Engineer: The target is a PAS domain S-box protein from an unclassified Caloramator, possibly just one domain of it: MIANMVLEKIIDKMQNAFAYHKVVYDDKNKPIDYEFIYVNNAFEELTGLKKQEVIGEKVTKIIPNIKESSLNWIEYYSKIAENESEGHIEQYFDIWDRWYKIDVFSPEKGYFATLFYDITDMKKQQNR

The starting design is a 71-residue minibinder: SERLTSLQARLAIALAIVEERGDDSEAIRREIRKILEAMLKTLKEMYAEASGEQKETTGEWIKLVEEILAQ

A model of the two together, with the target as the first chain:
């Protein structure tokens, strides 16, 4: 619909990487993965991952080493999604040599959204 | 601003729901309108305090949002 194309213009002006996800559960209702529902242009620029490659896909397929991270991202995000709550985390990403603040919130049980803010310059100021 | 970014995120979620579920209900249209109205208020506050390039950019946003709301 034409209105959706115009709404996308507003969303694409967003400078922060944004992603919207659905938690994937096993047959015992244990969270085991999450799926990409939507990502913006800033997300593609940040990660190098393309919308057409990630939408509908599971994070364990897209980032095979995600479970080897120091933070159990699937468990963390799924708790927020189950409680319809929010969280704020600062994380260093070696691959980009940058610090990000990740705001995560759940608008609906079983779903969550993330916003990434680059805070590397702020961290350099704090460490000096 | 964080308020503007939060509203943009909620708008993106609303659009994703429309596209994923095919939801074109009055309820989702009302939610989108409420989000846009909150964005317009925020943008006008930013515009009043902005100068230079920031004021021009904020003004462009205001025009875009107002055009959508007029439909």
């Amino acid at each position: 619909m034409i209105a959706n194309m115009v709404l996308e213009k507003i969303i694409d002006k967003m400078q922060n990487a944004f992603a919207y996800h659905k938690v994937v559960y096993d047959d015992k209702n244990k969270p085991i993965d999450y799926e990409f529902i939507y990502v913006n242009n800033a997300f593609e620029e940040l990660t190098g991952l393309k919308k057409q490659e990630v939408i509908g896909e599971k994070v364990t397929k897209i980032i095979p080493n995600i479970k080897e991270s120091s933070l159990n991202w699937i468990e963390y995000y799924s708790k927020i999604a189950e409680n319809e709550s929010e969280g704020h985390i600062e994380q260093y990403f070696d691959i980009w040599d940058r610090w990000y603040k990740i705001d995560v919130f759940s608008p609906e049980k079983g779903y969550f959204a993330t916003l990434f803010y680059d805070i590397t310059d702020m961290k350099k100021q704090q460490n000096r | 601003s964080e308020r503007l970014t939060s509203l943009q995120a909620r708008l993106a979620i609303a659009l994703a729901i429309v596209e994923e579920r095919g939801d074109d209900s009055e309820a989702i249209r009302r939610e989108i309108r409420k989000i846009l109205e909150a964005m317009l208020k925020t943008l006008k506050e930013m515009y009043a305090e902005a100068s230079g390039e920031q004021k021009e950019t904020t003004g462009e946003w205001i025009k875009l949002v107002e055009e959508i709301l007029a439909q």

How does it sit?

Analyst: Nothing here is measured; every structure and every effect on binding is a model's prediction. The binder's first helix lies across the target's N-terminal helix and a sheet bearing F18, Y20 and F105. Its second and third helices close around target L7 and I10.

Engineer: Binder A16, in the first helix, rests against target Y20. After A16L, how well is it predicted to bind?

Analyst: Probably about as well as before, so the starting design remains the current lead. Leucine also reaches target L7 and Y38, but binder L11 loses contacts and Q8 loses a hydrogen bond, which may cancel the gain.

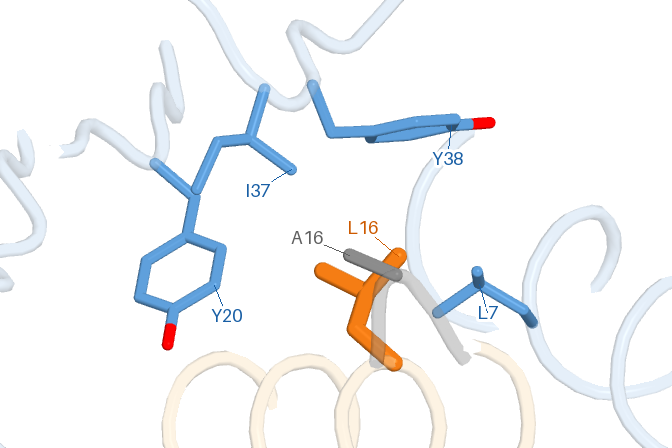
A16L beside target L7, Y20 and Y38, with the old side chain gray, the new one orange and target residues blue. The close-ups each come from a single predicted structure, whose polar contacts are dashed; the description keeps to bonds found in a majority of the models.

Engineer: Binder Q8 hydrogen-bonds to target I10's backbone, L15 meets target N4, E8 and I11, E19 sits near target E8, and V65 grazes target I10. Is predicted binding tighter or looser after Q8Y, L15Q, E19R and V65L?

Analyst: Neither, really, and none is kept. R19 turns repulsion into a salt bridge with target E8, and Q15 bonds to target N4's backbone. Lost packing from the binder's other helices may offset that.

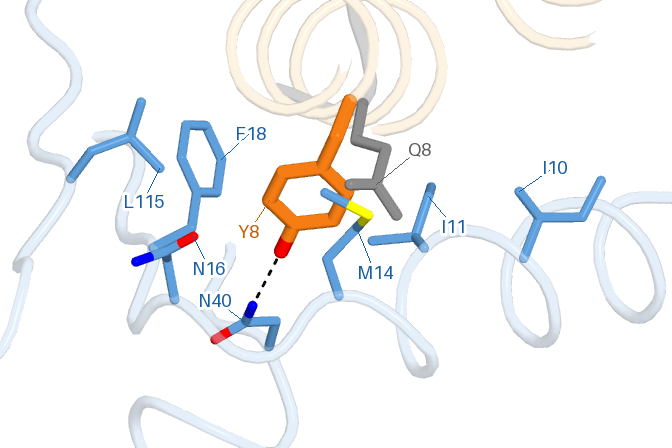
Q8Y near target I10, I11 and M14.

Engineer: Binder Q8 also touches target M14, while E20 lies against target I37. What would you anticipate from Q8E with E20G?

Analyst: A decline in predicted binding, so both are dropped. The variant cannot be placed reliably, leaving no contacts to explain it. Glycine might weaken the first helix, but neither substitution is isolated.

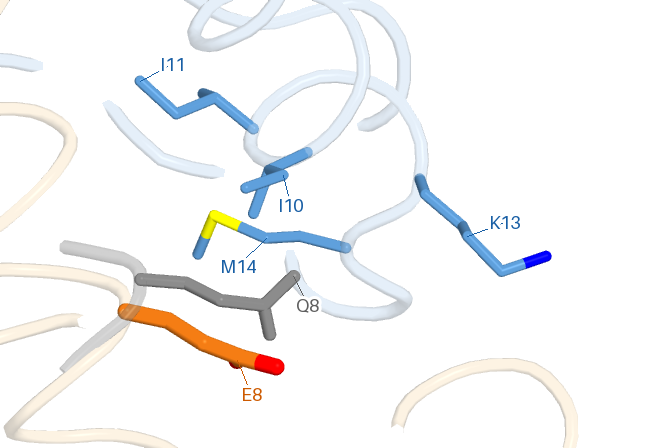
Q8E near target I10, K13 and M14.

Engineer: Binder I68, in the third helix, contacts target V6, L7 and I10. Does I68F reduce the modelled hold?

Analyst: No, the predicted hold becomes firmer, and this is now the current lead. The ring covers target A3, V6 and L7, nearer the start of that helix. Binder T5 also gains contact with target N16, so the benefit may reflect resettling rather than bulk itself.

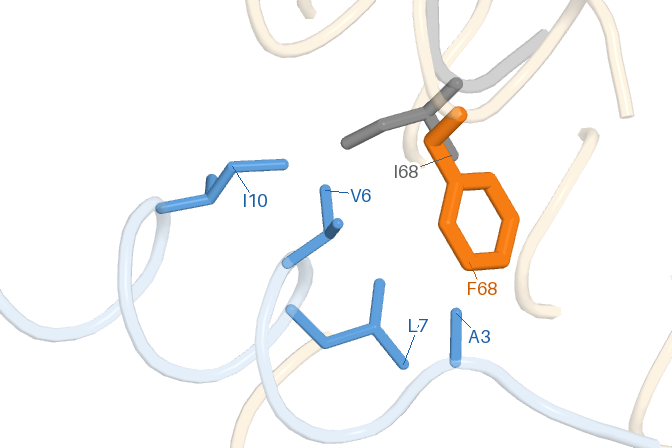
I68F beside target A3, V6, L7 and I10.

Engineer: Binder L15 now leans on target I11, and R29, in the second helix, has no lasting partner. Is the variant with L15Y and R29Q expected to bind less well than the current lead?

Analyst: No, it is predicted to bind better, and both carry forward. Y15 spreads over target N4, L7, E8, I11 and Y38 and hydrogen-bonds to that glutamate. A ring with a polar tip plausibly suits this mixed patch. Q29 still lacks a partner, though its contribution cannot be excluded.

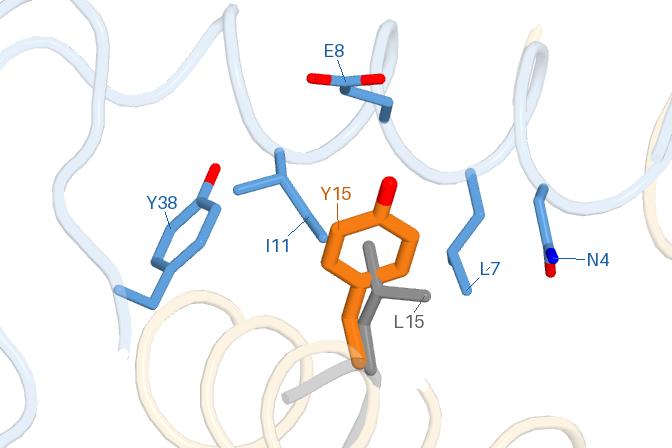
L15Y among target N4, L7, E8, I11 and Y38.

Engineer: Binder A9 nestles against target F18 and F105, and E60 forms a salt bridge with target K13. After A9S and E60H, how well should it bind?

Analyst: Probably less well, by the prediction, so neither stays. S9 keeps only target F18, and H60 loses the bridge. Either the hydroxyl in a greasy spot or the missing charge pair could be responsible.

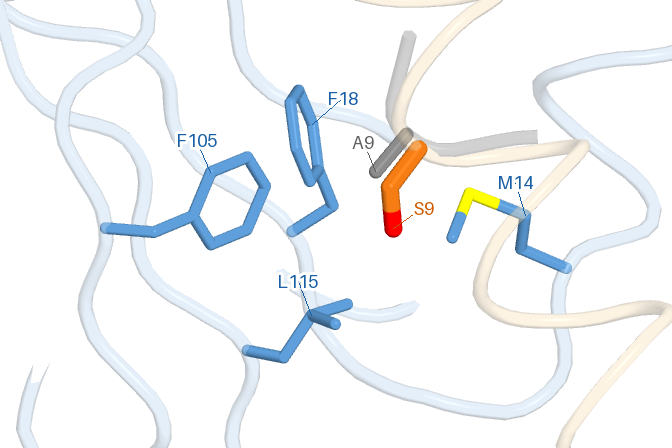
A9S near target M14, F18, F105 and L115.

Engineer: Binder A16 now touches target Y20 and Y38, while R21 pairs with target E108 and hydrogen-bonds to target Y111. Tighter or looser after A16L with R21E?

Analyst: Far looser, as modelled, and the variant is discarded. L16 keeps the same partners, but E21 loses both polar links and brings negative charge beside target E108. Since A16L alone is neutral in the starting design, charge reversal is the likelier cause.

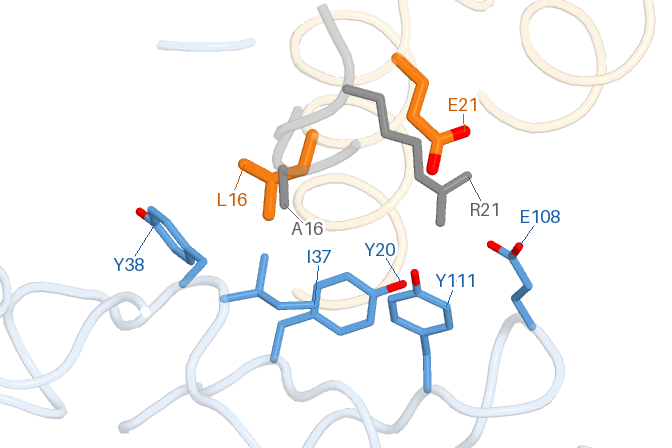
A16L and R21E with target Y20, Y38, E108 and Y111.

Engineer: Binder T5, early in the first helix, sits on target L115. What outcome would you anticipate for T5I?

Analyst: Essentially no change in predicted binding, so threonine stays. I5 only brushes target M14, N16 and L115, perhaps burying too little surface to matter.

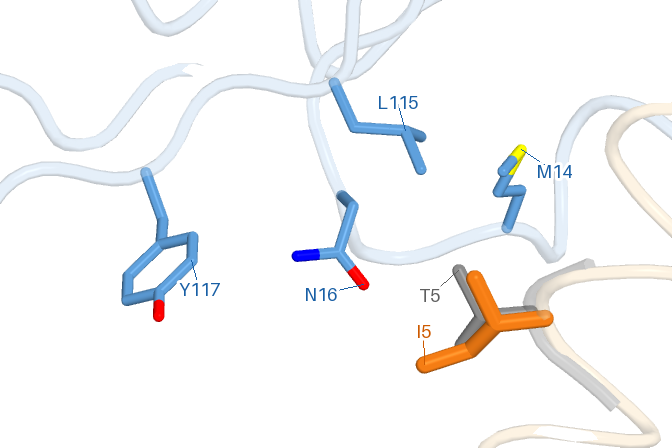
T5I near target M14, N16, L115 and Y117.

Engineer: Binder A12 contacts target F18, and V65 contacts target I10. Do A12L and V65Y reduce the hold?

Analyst: Yes, the computed hold is reduced, so both are set aside. Y65 stays on target I10, and L12 adds target I11 and M14. However, binder A9, L11 and I13 each lose a partner, suggesting that leucine may prop its neighbours away, despite gains elsewhere.

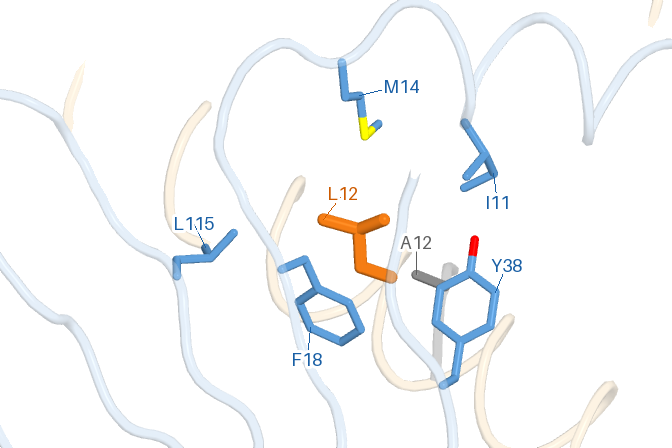
A12L beside target I11, M14 and F18.

Engineer: Binder W61, in the third helix, lies along target K13. Does the W61L variant bind less well than the current lead?

Analyst: No, it is predicted to bind better and takes over. L61 touches both target I10 and K13, and binder E20 gains a hydrogen bond to target Y111. The smaller side chain probably fits more easily against the target helix.

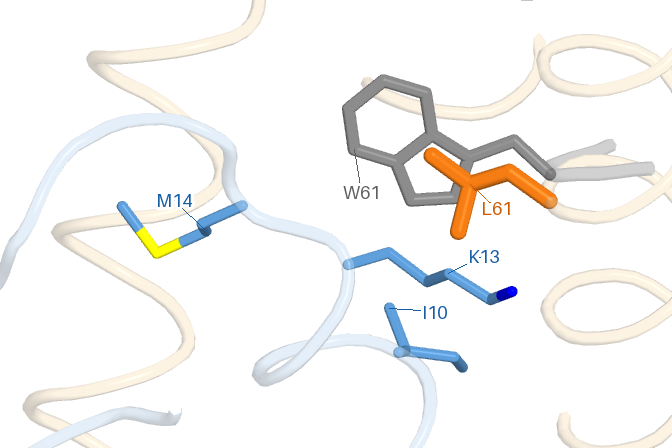
W61L beside target I10, K13 and M14.

Engineer: Binder A9 meets target F18, and I13 spans target F18, Y20, F105, P107 and A113. Binder E19 skims target N4, while E20 engages target I37 and Y111. After A9V, I13M, E19L and E20V, how well should it bind?

Analyst: Probably less well than before, as computed, so the current lead stands. The binder shifts: V9 moves to target D103 and L115, M13 to target E86 and F105, and L19 and V20 both reach target Y20. Losing isoleucine's broad fit may matter, but the substitutions cannot be separated.

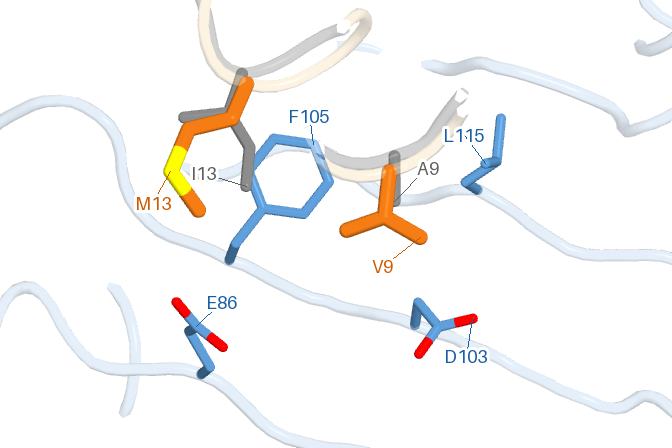
I13M and A9V near target E86, D103, F105 and L115, with the old binder laid onto the new pose.

Engineer: Binder L64, in the third helix, rests against target K9, I10 and K13. Tighter or looser after L64F?

Analyst: Looser in the prediction, so leucine stays. Phenylalanine touches the same residues, and the contacts do not explain the decline.

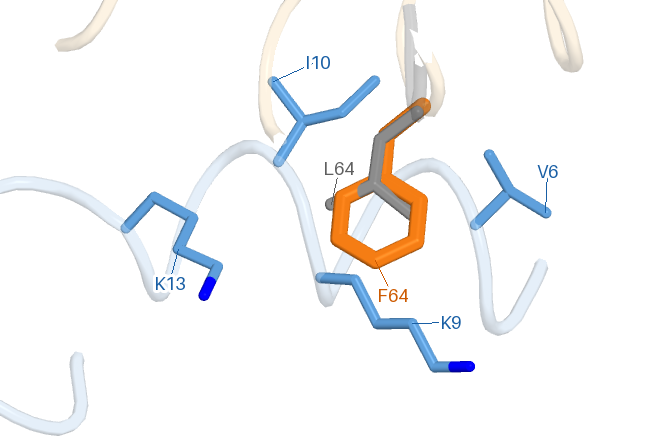
L64F beside target V6, K9, I10 and K13.

Engineer: Binder E19 still skims target N4, and F68 covers target V6 and L7. What would you anticipate from E19Q with F68A?

Analyst: An improvement in predicted binding, making this the current lead. Q19 hydrogen-bonds to target N4. A68 only grazes target I2, V6 and I10, but binder L36 and M39 settle onto target L7 and I10, respectively. The new bond or the repacking may help; in this combination, the ring appears dispensable.

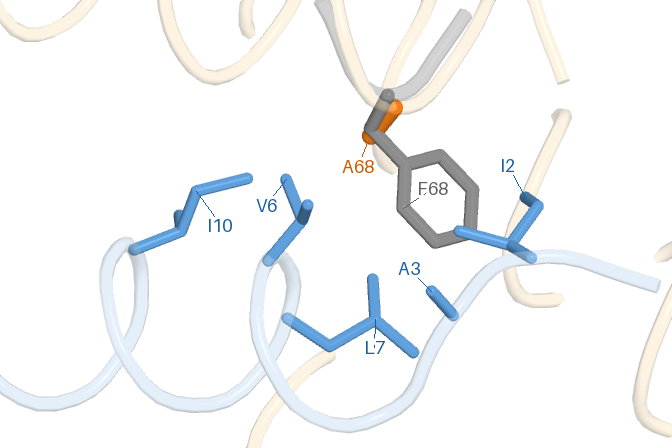
F68A near target I2, V6, L7 and I10.

Engineer: Binder Q8 touches target M14, A9 touches target F18, I17 has no regular partner, and E20 meets target I37 and Y111. Do Q8L, A9V, I17T and E20D reduce the hold?

Analyst: No, the modelled hold becomes firmer, and all are kept. L8 covers target I10 and M14, and V9 fits among target M14, F18, F105 and L115. D20 forms a salt bridge with target K22, while T17 just brushes target Y20. Fuller hydrophobic packing and the charge pair plausibly outweigh losses such as binder Q19's hydrogen bond. A9V also appears in the shifted variant, so context seems to matter.

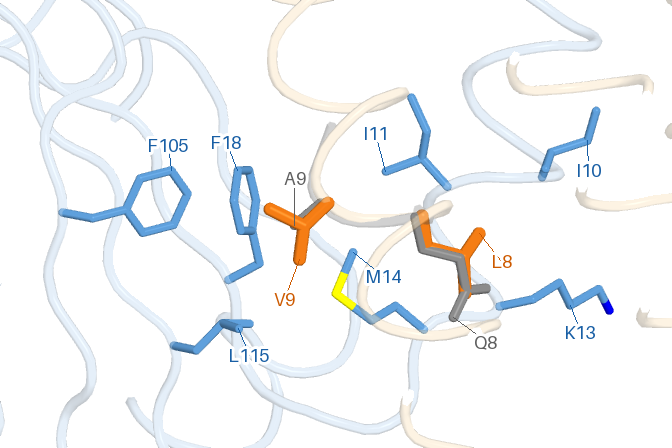
A9V and Q8L among target I10, M14, F18, F105 and L115.

Engineer: Binder D24, in a loop, touches target M1. Does the D24T variant bind less well than the current lead?

Analyst: No, just as well by prediction, and it is not adopted. Threonine has no persistent contact, suggesting that touching the target's tip adds little.

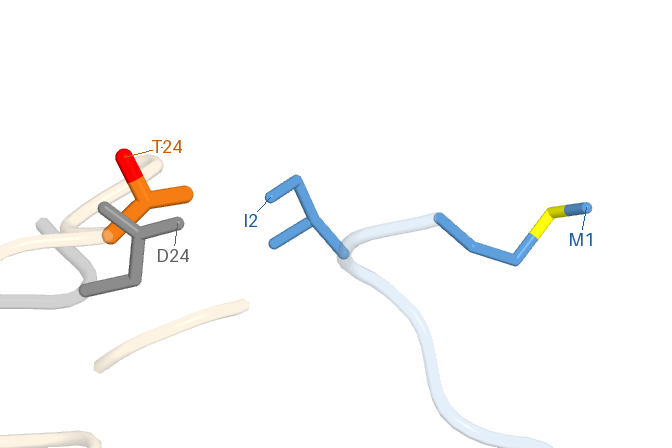
D24T near target M1 and I2.

Engineer: Binder T57, in the third helix, has no consistent target partner. After T57N, how well should it bind?

Analyst: Probably about as well as before, the model says, so threonine remains. Asparagine likewise stays clear of the target, which probably explains it.

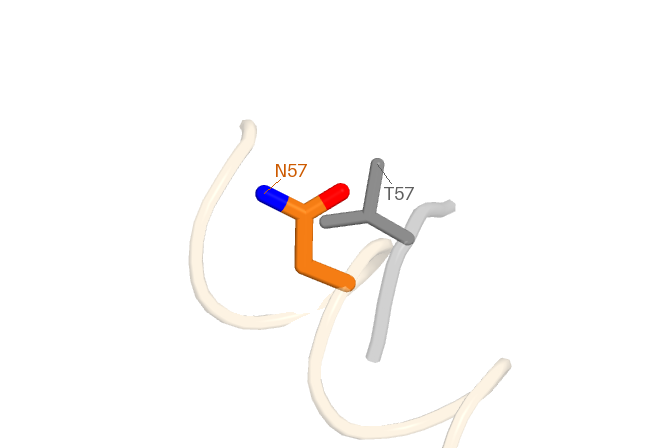
T57N, with no target residue close enough to draw.

Engineer: Which design is best overall?

Analyst: The one carrying Q8L, A9V, L15Y, I17T, E19Q, E20D, R29Q, W61L and I68A. Its interface is confidently modelled, and it is predicted to bind far better than the start: SERLTSLLVRLAIAYATVQDRGDDSEAIQREIRKILEAMLKTLKEMYAEASGEQKETTGELIKLVEEALAQ

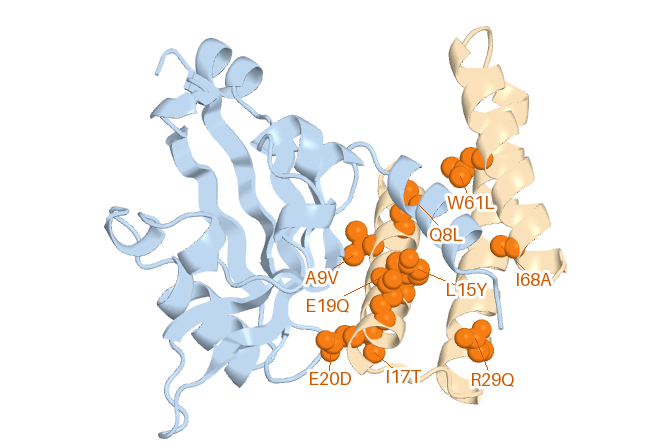
The final complex, with the target pale blue, the binder pale orange and side chains that differ from the start as orange spheres.

Engineer: What does this target want from a binder?

Analyst: The predictions favor a hydrophobic first-helix face, with binder L8, V9, L11, a small A12 and I13 covering target I10, I11, M14, F18 and F105. Further along, they favor binder Y15 bonding to target E8, an acidic residue at 20 near target K22, and a positive R21 opposite target E108. Most of these preferences come from combined substitutions or retained contacts, so individual credit is uncertain.

Against the target's N-terminal helix, the predictions favor leucine over the aromatics tried at binder positions 61 and 64, while 68 can be large or small depending on context. They argue most strongly against negative charge at binder 21 and, more tentatively, against serine at 9, bulk at 12, replacing I13, or losing the acids at 20 and 60.